# An antibody Fv against a Caldicellulosiruptor LexA DNA-binding domain

An asparagine at the very end of the target sequence offered both a polar side chain and backbone groups for hydrogen bonding. It lay beside a hydrophobic patch formed by the N-terminal helix and nearby loops. The target was the LexA DNA-binding domain protein from Caldicellulosiruptor, and the binder was an antibody Fv. All structures and binding outcomes described here came from computer prediction, and none was measured.

Target sequence: MLSERQMHILSFIKSFHEDKKYGPTIKEIADGTGYSTTTVRNELISLEKRGFITRERGKYRTIVIN

Starting Fv: VH: EVQLQQSGAELVKPGASVKLSCKASGYTFTNGQIHWVKQRPGRGLEWIGRIWIRLDYIKYNLKFKSKATLTVDKPSSTAYMQLSSLTSEDSAVYYCARASDDSPESMDYWGQGTTLTVSS VL: QAVVTQESALTTSPGETVTLTCRSSTGAVTTGNYANWVQEKPRHLFTGLIGGSNTRIPGVPARFSGSLIGNKAALTITGAQTEDEAIYFCALWINYQWVFGGGTKLTVL

In silico complex, binder last:
Amino acid sequence: MLSERQMHILSFIKSFHEDKKYGPTIKEIADGTGYSTTTVRNELISLEKRGFITRERGKYRTIVIN
Amino acid sequence: EVQLQQSGAELVKPGASVKLSCKASGYTFTNGQIHWVKQRPGRGLEWIGRIWIRLDYIKYNLKFKSKATLTVDKPSSTAYMQLSSLTSEDSAVYYCARASDDSPESMDYWGQGTTLTVSS
Amino acid sequence: QAVVTQESALTTSPGETVTLTCRSSTGAVTTGNYANWVQEKPRHLFTGLIGGSNTRIPGVPARFSGSLIGNKAALTITGAQTEDEAIYFCALWINYQWVFGGGTKLTVL
Repeated sequence: MLSERQMHILSFIKSFHEDKKYGPTIKEIADGTGYSTTTVRNELISLEKRGFITRERGKYRTIVIN
Repeated sequence: EVQLQQSGAELVKPGASVKLSCKASGYTFTNGQIHWVKQRPGRGLEWIGRIWIRLDYIKYNLKFKSKATLTVDKPSSTAYMQLSSLTSEDSAVYYCARASDDSPESMDYWGQGTTLTVSS
Repeated sequence: QAVVTQESALTTSPGETVTLTCRSSTGAVTTGNYANWVQEKPRHLFTGLIGGSNTRIPGVPARFSGSLIGNKAALTITGAQTEDEAIYFCALWINYQWVFGGGTKLTVL
């Protein structure tokens, strides 16, 4: 089950990509959602493991909702 | 019991549009995705796209991006696919399939299919 | 333009173990391709069996298992039954799209 925090992060990523055509950084997600960068990082790990997002390790702006 | 009930067979003329439906029951409709798949004899299965209902987020196969439009009606738990500018190449059986938000990587339950025939 | 390739047909007998494979033209199949296996029976009866490479969908008989073997996704039926005669499709998540294989017709004699 997706938490409200996870849904908030996913909604931000969706909106960012629709606007910019590339993925947001962790800092941009944190700034846009109001969560700490540590919180965002941990939620992105969980979302990736569960198959909701894809990203390339060590590369900027690669987060994509699957 | 999860069920996806699709609308009945359609016989339409070239150049027309058609709107196919997929009514879901037995689960929380907004906690999932609806995928649409095309089957032609001898041509296997083609993924058309999906709508992730809770996010209102649609992805299309690029081949179908100008052909198909995916929508939902949340109160009736019904997903729709509109196909425009129909040609004989659109004659096929069309399926909807679910992926739940608990297992988004799995197309687990499928509808019975809707046969579309495009004929002059 | 990814192509997903499956055996066109396989024959087995009741009680035998049979393995169907699913190959990607873009490279080795990994967990990031979320391999799905779907069964088609007569009268367009489609049923999901496996998702995420190896996760059995609830209600699917335990004789069905999914795995990654070498560079391919695989569906193994351990102790095939006559009702397993069907067409089996795999689907791989490639370049942000689902791509289906051509299907394997499994005959159980």

Residues are numbered sequentially along each chain, and binder residues carry the label VH or VL. In each round, replacements chosen by a script were compared with the parent, the best design up to that point.

In the starting model, VH Trp52, Leu55 and Tyr57 covered the hydrophobic patch, while VH Arg50 and Lys59 hydrogen-bonded to the target's C-terminal backbone. CDR-H3 reached target Met1 and Phe52, and VL touched target Gly51, Thr54, Val64 and Asn66.

## The N-terminal helix and the CDR-H3 edge

In round 1, glutamine in place of VH Arg54 was expected to reduce affinity. This CDR-H2 arginine had rested against target Met7, and without it the Fv could not be placed reliably. Glutamine is shorter and uncharged, so reach or charge may have mattered.

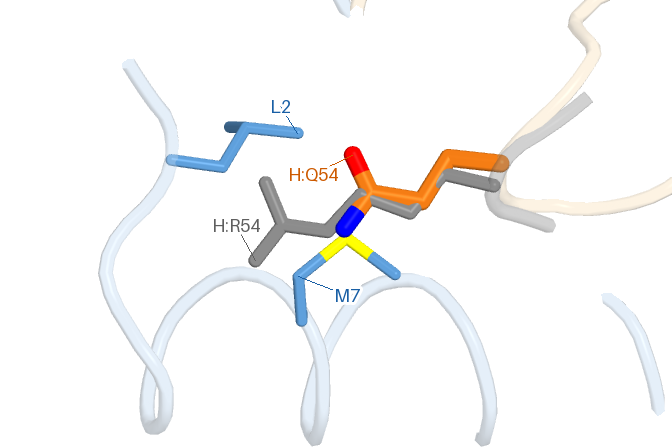
Glutamine (orange) in place of VH Arg54 (gray), with target Leu2 and Met7 (blue). Each close-up shows one of several predicted models, with close polar atoms joined by dashes; the text follows the consensus of the predictions, so the two can differ.

Round 2 combined isoleucine in place of VH Arg54 with serine in place of VH Lys59, and was predicted to be severely damaging. Besides the arginine's contact with target Met7, the parent had used the lysine to hydrogen-bond to the backbone of target Ile65 and lie against Asn66. The variant's binding mode was uncertain, and the cost could not be divided between the replacements.

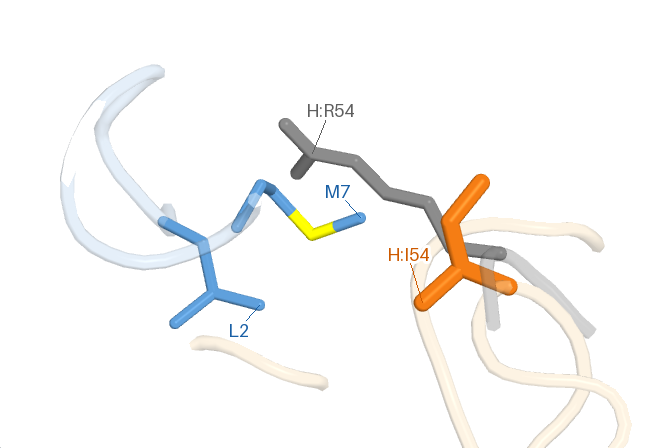
Isoleucine in place of VH Arg54, near target Leu2 and Met7.

Tyrosine in place of VH Pro104, in round 3, was predicted to be tolerated, with essentially no change. The CDR-H3 proline had leaned on target Phe52, whereas the tyrosine lay against target Arg50. One contact apparently compensated for the other, and the parent was retained.

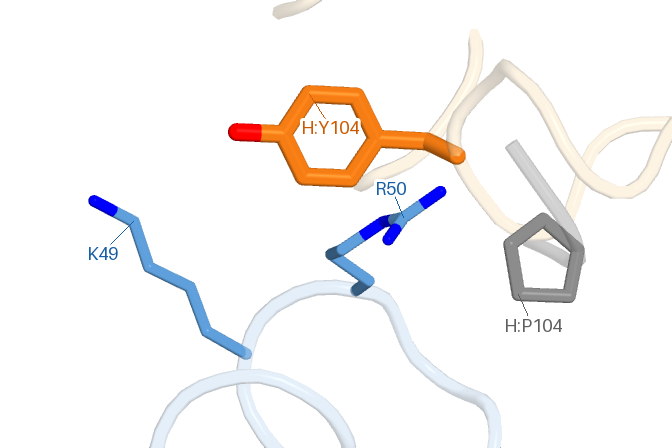
Tyrosine in place of VH Pro104, with target Lys49 and Arg50 and the parent laid onto the new pose.

Round 4 put arginine in place of VH Asp102, which was expected to reduce affinity. The aspartate had hydrogen-bonded to the backbone of target Met1, and no dependable arrangement emerged for the variant. A carboxylate can accept a bond from a backbone amino group while an arginine side chain cannot, which may explain the loss.

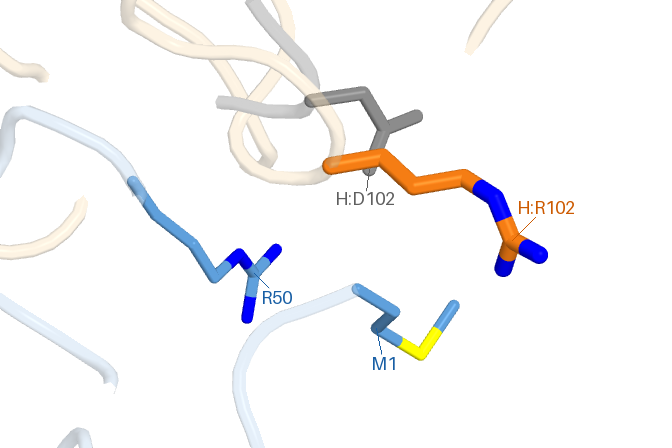
Arginine in place of VH Asp102, near target Met1 and Arg50.

For round 5, serine in place of VH Arg54 and leucine in place of VH Pro104 were together predicted to be highly damaging. The original residues had touched target Met7 and Phe52, respectively. The new complex was too uncertain for contacts to be assigned.

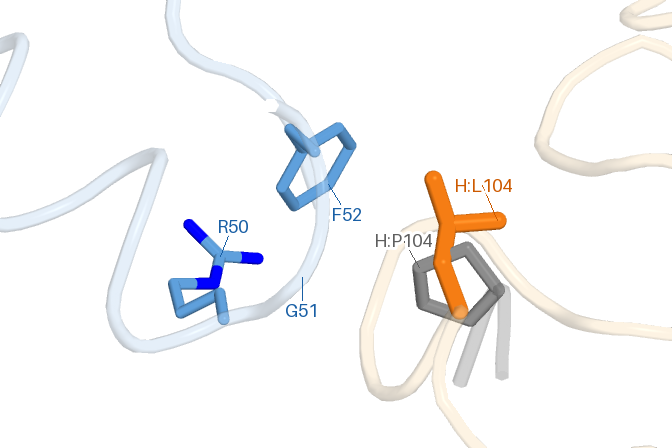
Leucine in place of VH Pro104, beside target Arg50, Gly51 and Phe52.

Round 6 tested serine in place of VH Arg54 alone, and it was expected to reduce affinity sharply. The Fv again lacked a well-defined position, perhaps because serine was too short to cover target Met7. This replacement was thus sufficient to account for round 5, leaving the leucine's effect unknown.

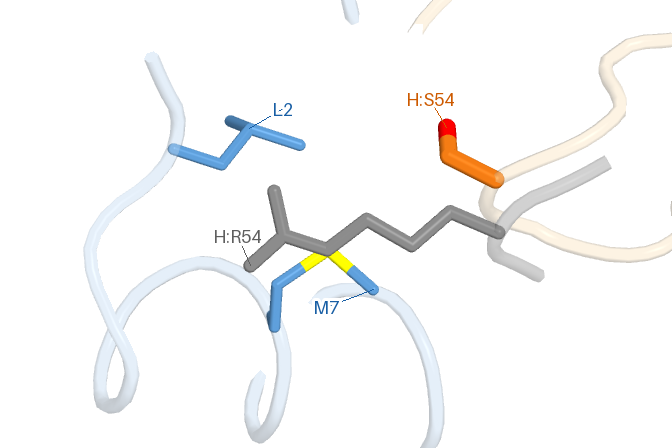
Serine in place of VH Arg54, near target Leu2 and Met7.

## The hydrophobic patch and its borders

In round 7, phenylalanine in place of VH Trp52 was expected to enhance affinity greatly. Both side chains sat against target Leu2, Leu10, Phe52 and Ile65. Elsewhere, VH Pro104 reached target Gly51 and VL Tyr34 gained a hydrogen bond to the backbone of target Ile53, while VL Tyr96 left target Thr54. The smaller ring may have fitted the patch better and let neighboring loops settle. This variant became the parent.

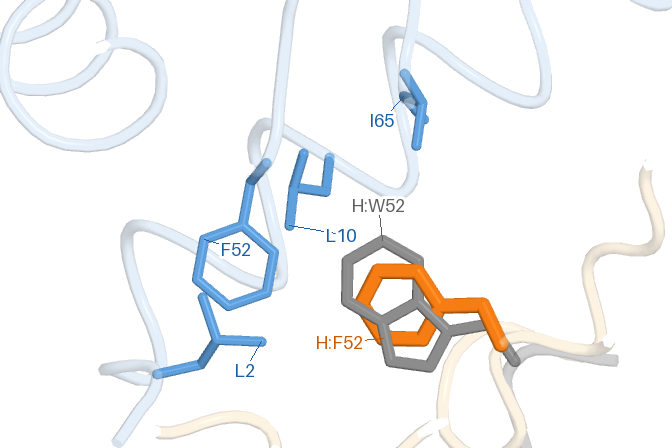
Phenylalanine in place of VH Trp52, among target Leu2, Leu10, Phe52 and Ile65.

Tyrosine in place of VH Asp101, in round 8, was predicted to be severely damaging. The aspartate had formed a backbone hydrogen bond with target Arg50, whereas the tyrosine lay on target Leu2. VL Tyr96 regained target Thr54, but VH Phe52 and Leu55 both lost target Ile65. The added bulk in CDR-H3 may have shifted CDR-H2 on the patch.

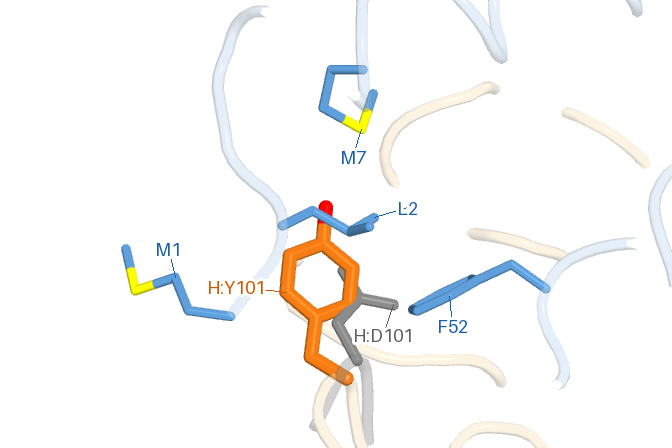
Tyrosine in place of VH Asp101, with target Met1, Leu2, Met7 and Phe52.

Round 9 paired valine in place of VH Phe52 with tryptophan in place of VH Arg54, and was expected to reduce affinity substantially. The valine kept none of the ring's contacts consistently, while the tryptophan spread beyond target Met7 to Leu2 and Leu10. VH Leu55 lost target Met7 and Ile65, and VH Pro104 lost target Gly51, although new contacts formed with target Met1, Lys14 and the Ile65 backbone. Bulk at the edge apparently did not make up for a vacated center, though neither replacement was isolated.

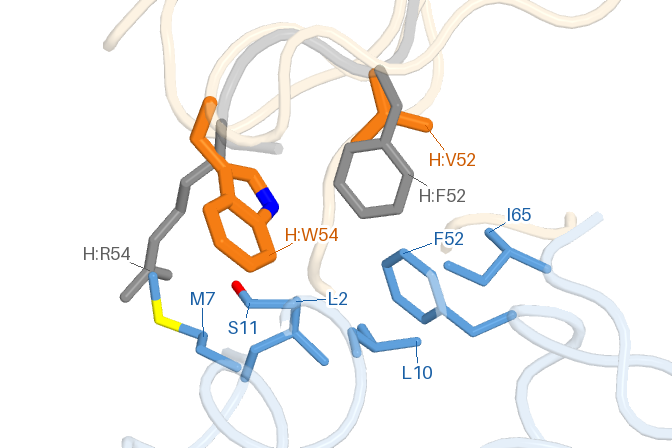
Valine in place of VH Phe52 and tryptophan in place of VH Arg54, with target Leu2, Met7, Leu10, Phe52 and Ile65.

In round 10, phenylalanine in place of VH Arg54 with asparagine in place of VH Tyr57 was predicted to be damaging. The new ring extended over target Leu2, Met7 and Leu10, but the asparagine only grazed target Lys14 and Ile65, which the tyrosine had covered. VH Asp101 gained contacts with target Met1 and the Leu2 backbone. Meanwhile, VH Leu55 lost target Met7, VH Pro104 lost target Gly51, and VH Asp56 lost its backbone bond to target Lys14. Either replacement could have been responsible.

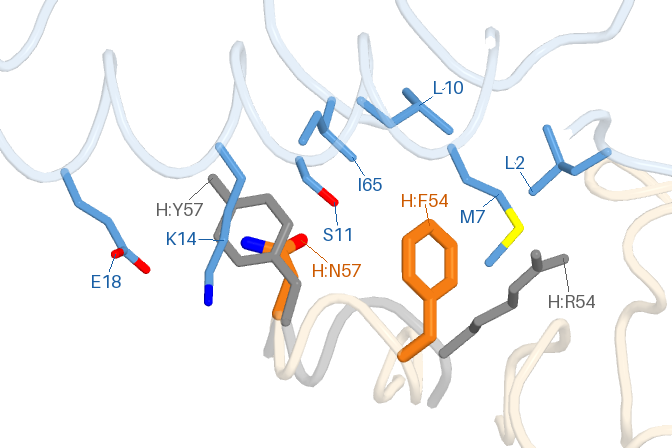
Phenylalanine in place of VH Arg54 and asparagine in place of VH Tyr57, with target Leu2, Met7, Leu10, Lys14 and Ile65.

Round 11 introduced phenylalanine in place of VH Arg50 and glutamate in place of VH Arg54, a pair expected to reduce affinity steeply. The arginines had hydrogen-bonded to the backbone of target Asn66 and touched target Met7, respectively. No trustworthy complex was obtained. Loss of a hydrogen-bond donor and reversal of a charge were both plausible causes.

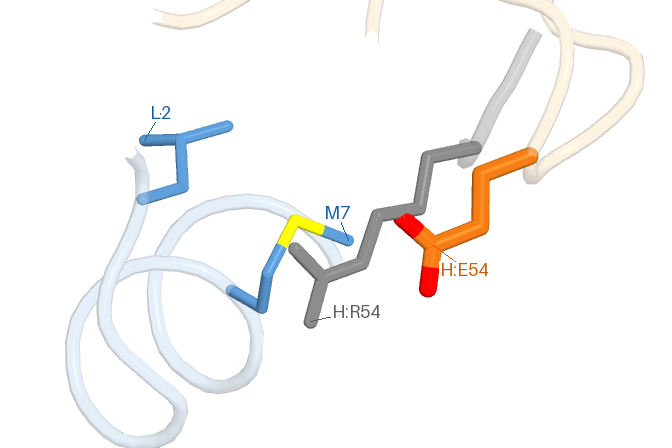
Glutamate in place of VH Arg54, laid onto the parent's pose near target Leu2 and Met7.

Lysine in place of VH Tyr57 and arginine in place of VH Asp101, combined in round 12, were predicted to be highly damaging. The parent's contacts from these positions, with target Lys14, Ile65 and Arg50, gave way to an unresolved interface. Positive charge near target Lys14 and Arg50 may have been repelled.

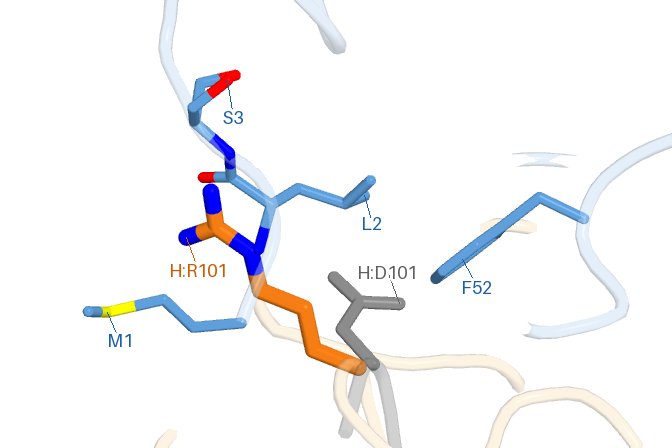
Arginine in place of VH Asp101, laid onto the parent's pose near target Met1, Leu2, Ser3 and Phe52.

In round 13, methionine in place of VH Phe52 was expected to reduce affinity. It retained target Phe52 and Ile65 but no longer reached Leu2 or Leu10. Taken with the tryptophan and valine designs, this suggested that the patch suited a flat ring of moderate size.

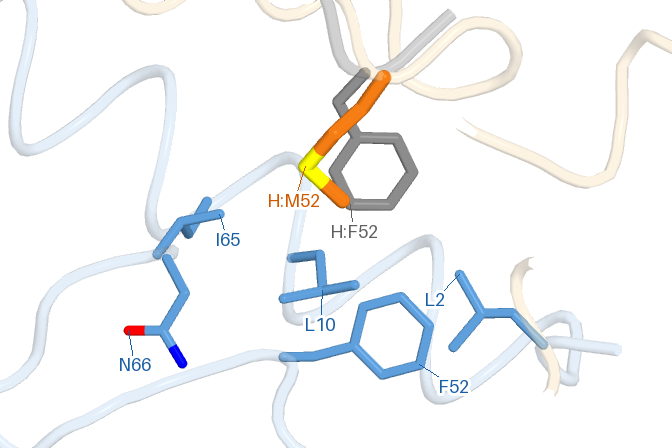
Methionine in place of VH Phe52, with target Leu2, Leu10, Phe52 and Ile65.

## The flanks at target Gly51 and Lys14

Round 14 joined lysine in place of VH Arg54 with threonine in place of VL Tyr34, and was predicted to be severely damaging. Lysine preserved the positive charge and the contact with target Met7. The CDR-L1 tyrosine had touched target Gly51 and hydrogen-bonded to the backbone of target Glu48 and Ile53, whereas threonine made no lasting contact. This pointed toward the tyrosine's loss, although the lysine could not be excluded.

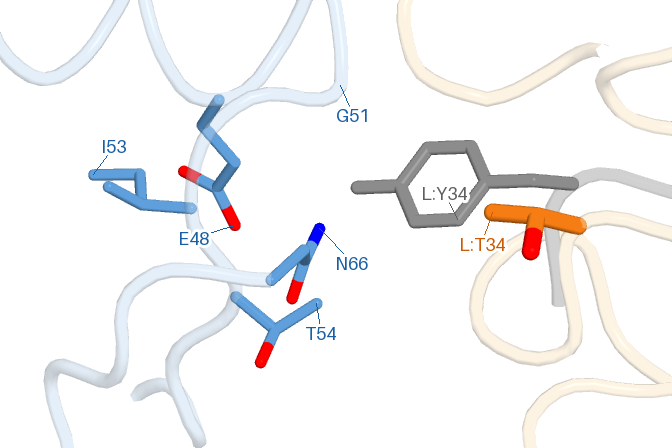
Threonine in place of VL Tyr34, with target Glu48, Gly51, Ile53, Thr54 and Asn66.

Tryptophan in place of VH Tyr57, in round 15, was expected to reduce affinity markedly. The tyrosine had lain against target Lys14 and Ile65, but the variant's orientation was ambiguous. Aromatic character alone appeared insufficient, and the larger ring may not have fitted.

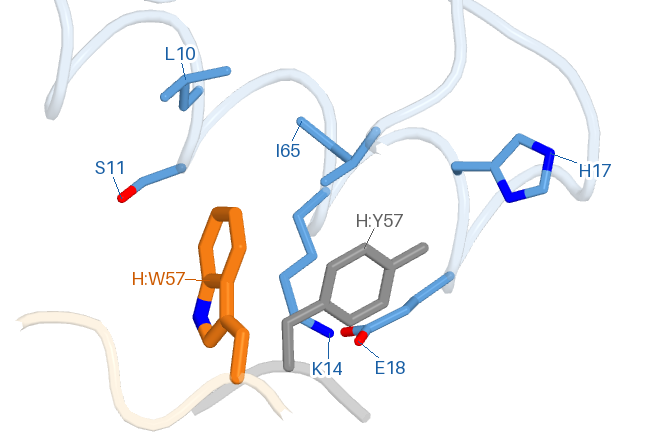
Tryptophan in place of VH Tyr57, near target Lys14, His17, Glu18 and Ile65.

In round 16, threonine in place of VH Glu105 was expected to enhance affinity. The CDR-H3 glutamate had only brushed target Arg50, while the threonine settled against target Gly51. A short, neutral side chain may suit a close approach to glycine. However, VH Asp101 lost its backbone bond to target Arg50, and VL Tyr34 lost target Gly51 and its Ile53 bond, so the contacts did not fully explain the gain. The variant became the parent.

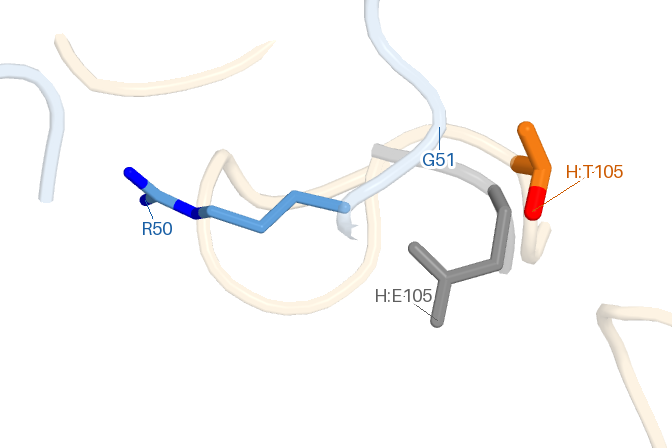
Threonine in place of VH Glu105, beside target Arg50 and Gly51.

## The VL loops and the target's C-terminal segment

Round 17 combined arginine in place of VL Gly32 with glutamine in place of VL Trp93, and was predicted to be advantageous. The glycine had made no regular contact, whereas the arginine reached target Thr54, albeit near the like charge of target Arg57. In CDR-L3, the tryptophan had rested on target Asn66, and the glutamine hydrogen-bonded to it. VH Gln33 and Arg50 gained bonds to the backbone of target Asn66 and Ile65, respectively, and VH Thr105 reached target Asn66. This richer polar network may have driven the gain, but the replacements were not tested separately. Both were carried forward.

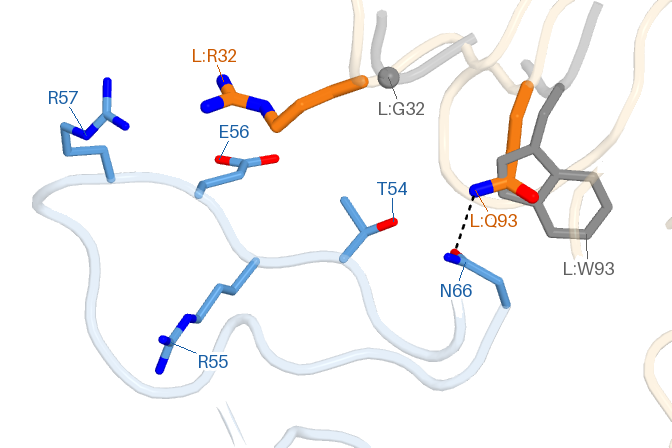
Arginine in place of VL Gly32 and glutamine in place of VL Trp93, with target Thr54, Arg57 and Asn66.

In round 18, tyrosine in place of VL Arg32 was predicted to be tolerated, leaving the outcome about level. It removed the like-charge pairing with target Arg57 but only skimmed target Glu48, Thr54, Arg55 and Arg57. A salt bridge between VH Arg54 and target Glu4 also disappeared. Arginine therefore did not seem essential at this VL position, though the parent was kept.

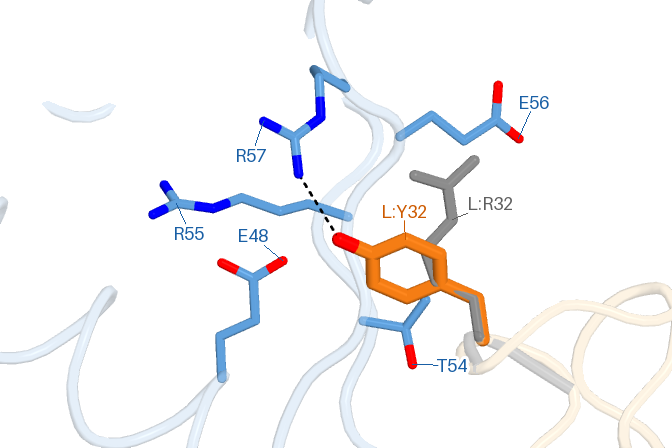
Tyrosine in place of VL Arg32, near target Glu48, Thr54, Arg55 and Arg57.

## The interface as a whole

The best design overall came from round 17 and differed from the start by VH Phe52, VH Thr105, VL Arg32 and VL Gln93. Its interface was modelled with confidence, and its predicted binding was far better than that of the starting Fv.

Final Fv: VH: EVQLQQSGAELVKPGASVKLSCKASGYTFTNGQIHWVKQRPGRGLEWIGRIFIRLDYIKYNLKFKSKATLTVDKPSSTAYMQLSSLTSEDSAVYYCARASDDSPTSMDYWGQGTTLTVSS VL: QAVVTQESALTTSPGETVTLTCRSSTGAVTTRNYANWVQEKPRHLFTGLIGGSNTRIPGVPARFSGSLIGNKAALTITGAQTEDEAIYFCALQINYQWVFGGGTKLTVL

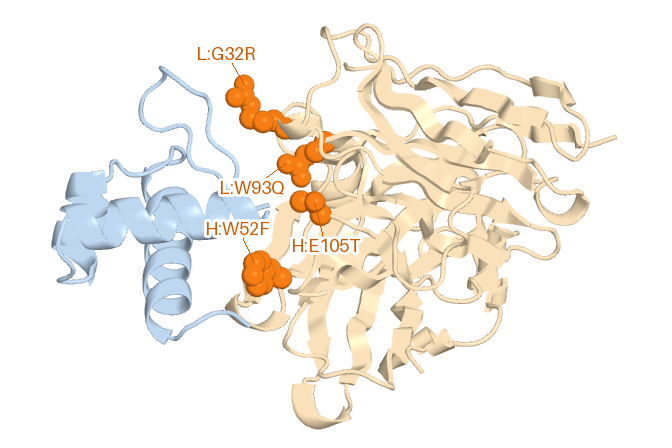
The final complex, with the target in pale blue, the Fv in pale orange and side chains that differ from the start as orange spheres.

The predictions favored a hydrophobic core supplied by CDR-H2: phenylalanine at VH 52 against target Leu2, Phe52 and Ile65, leucine at VH 55 along the helix, and tyrosine at VH 57 against target Lys14 and Ile65. They also favored arginine at VH 54, which in the final model touched target Met7, hydrogen-bonded to the Leu2 backbone and paired with Glu4. Every variant lacking it fared worse, although only glutamine and serine were tested alone.

Around target Ile65 and Asn66, the preferred design offered hydrogen-bonding side chains: VH Gln33, Arg50 and Lys59, with VL Tyr34 and Gln93. In CDR-H3, the predictions favored aspartates at VH 101 and 102 and a small, neutral threonine at VH 105, while VH 104 and VL 32 each tolerated tyrosine. They argued against tryptophan at VH 52 or 57, non-aromatic residues at VH 52, bulk at VH 101 and positive charge at VH 102.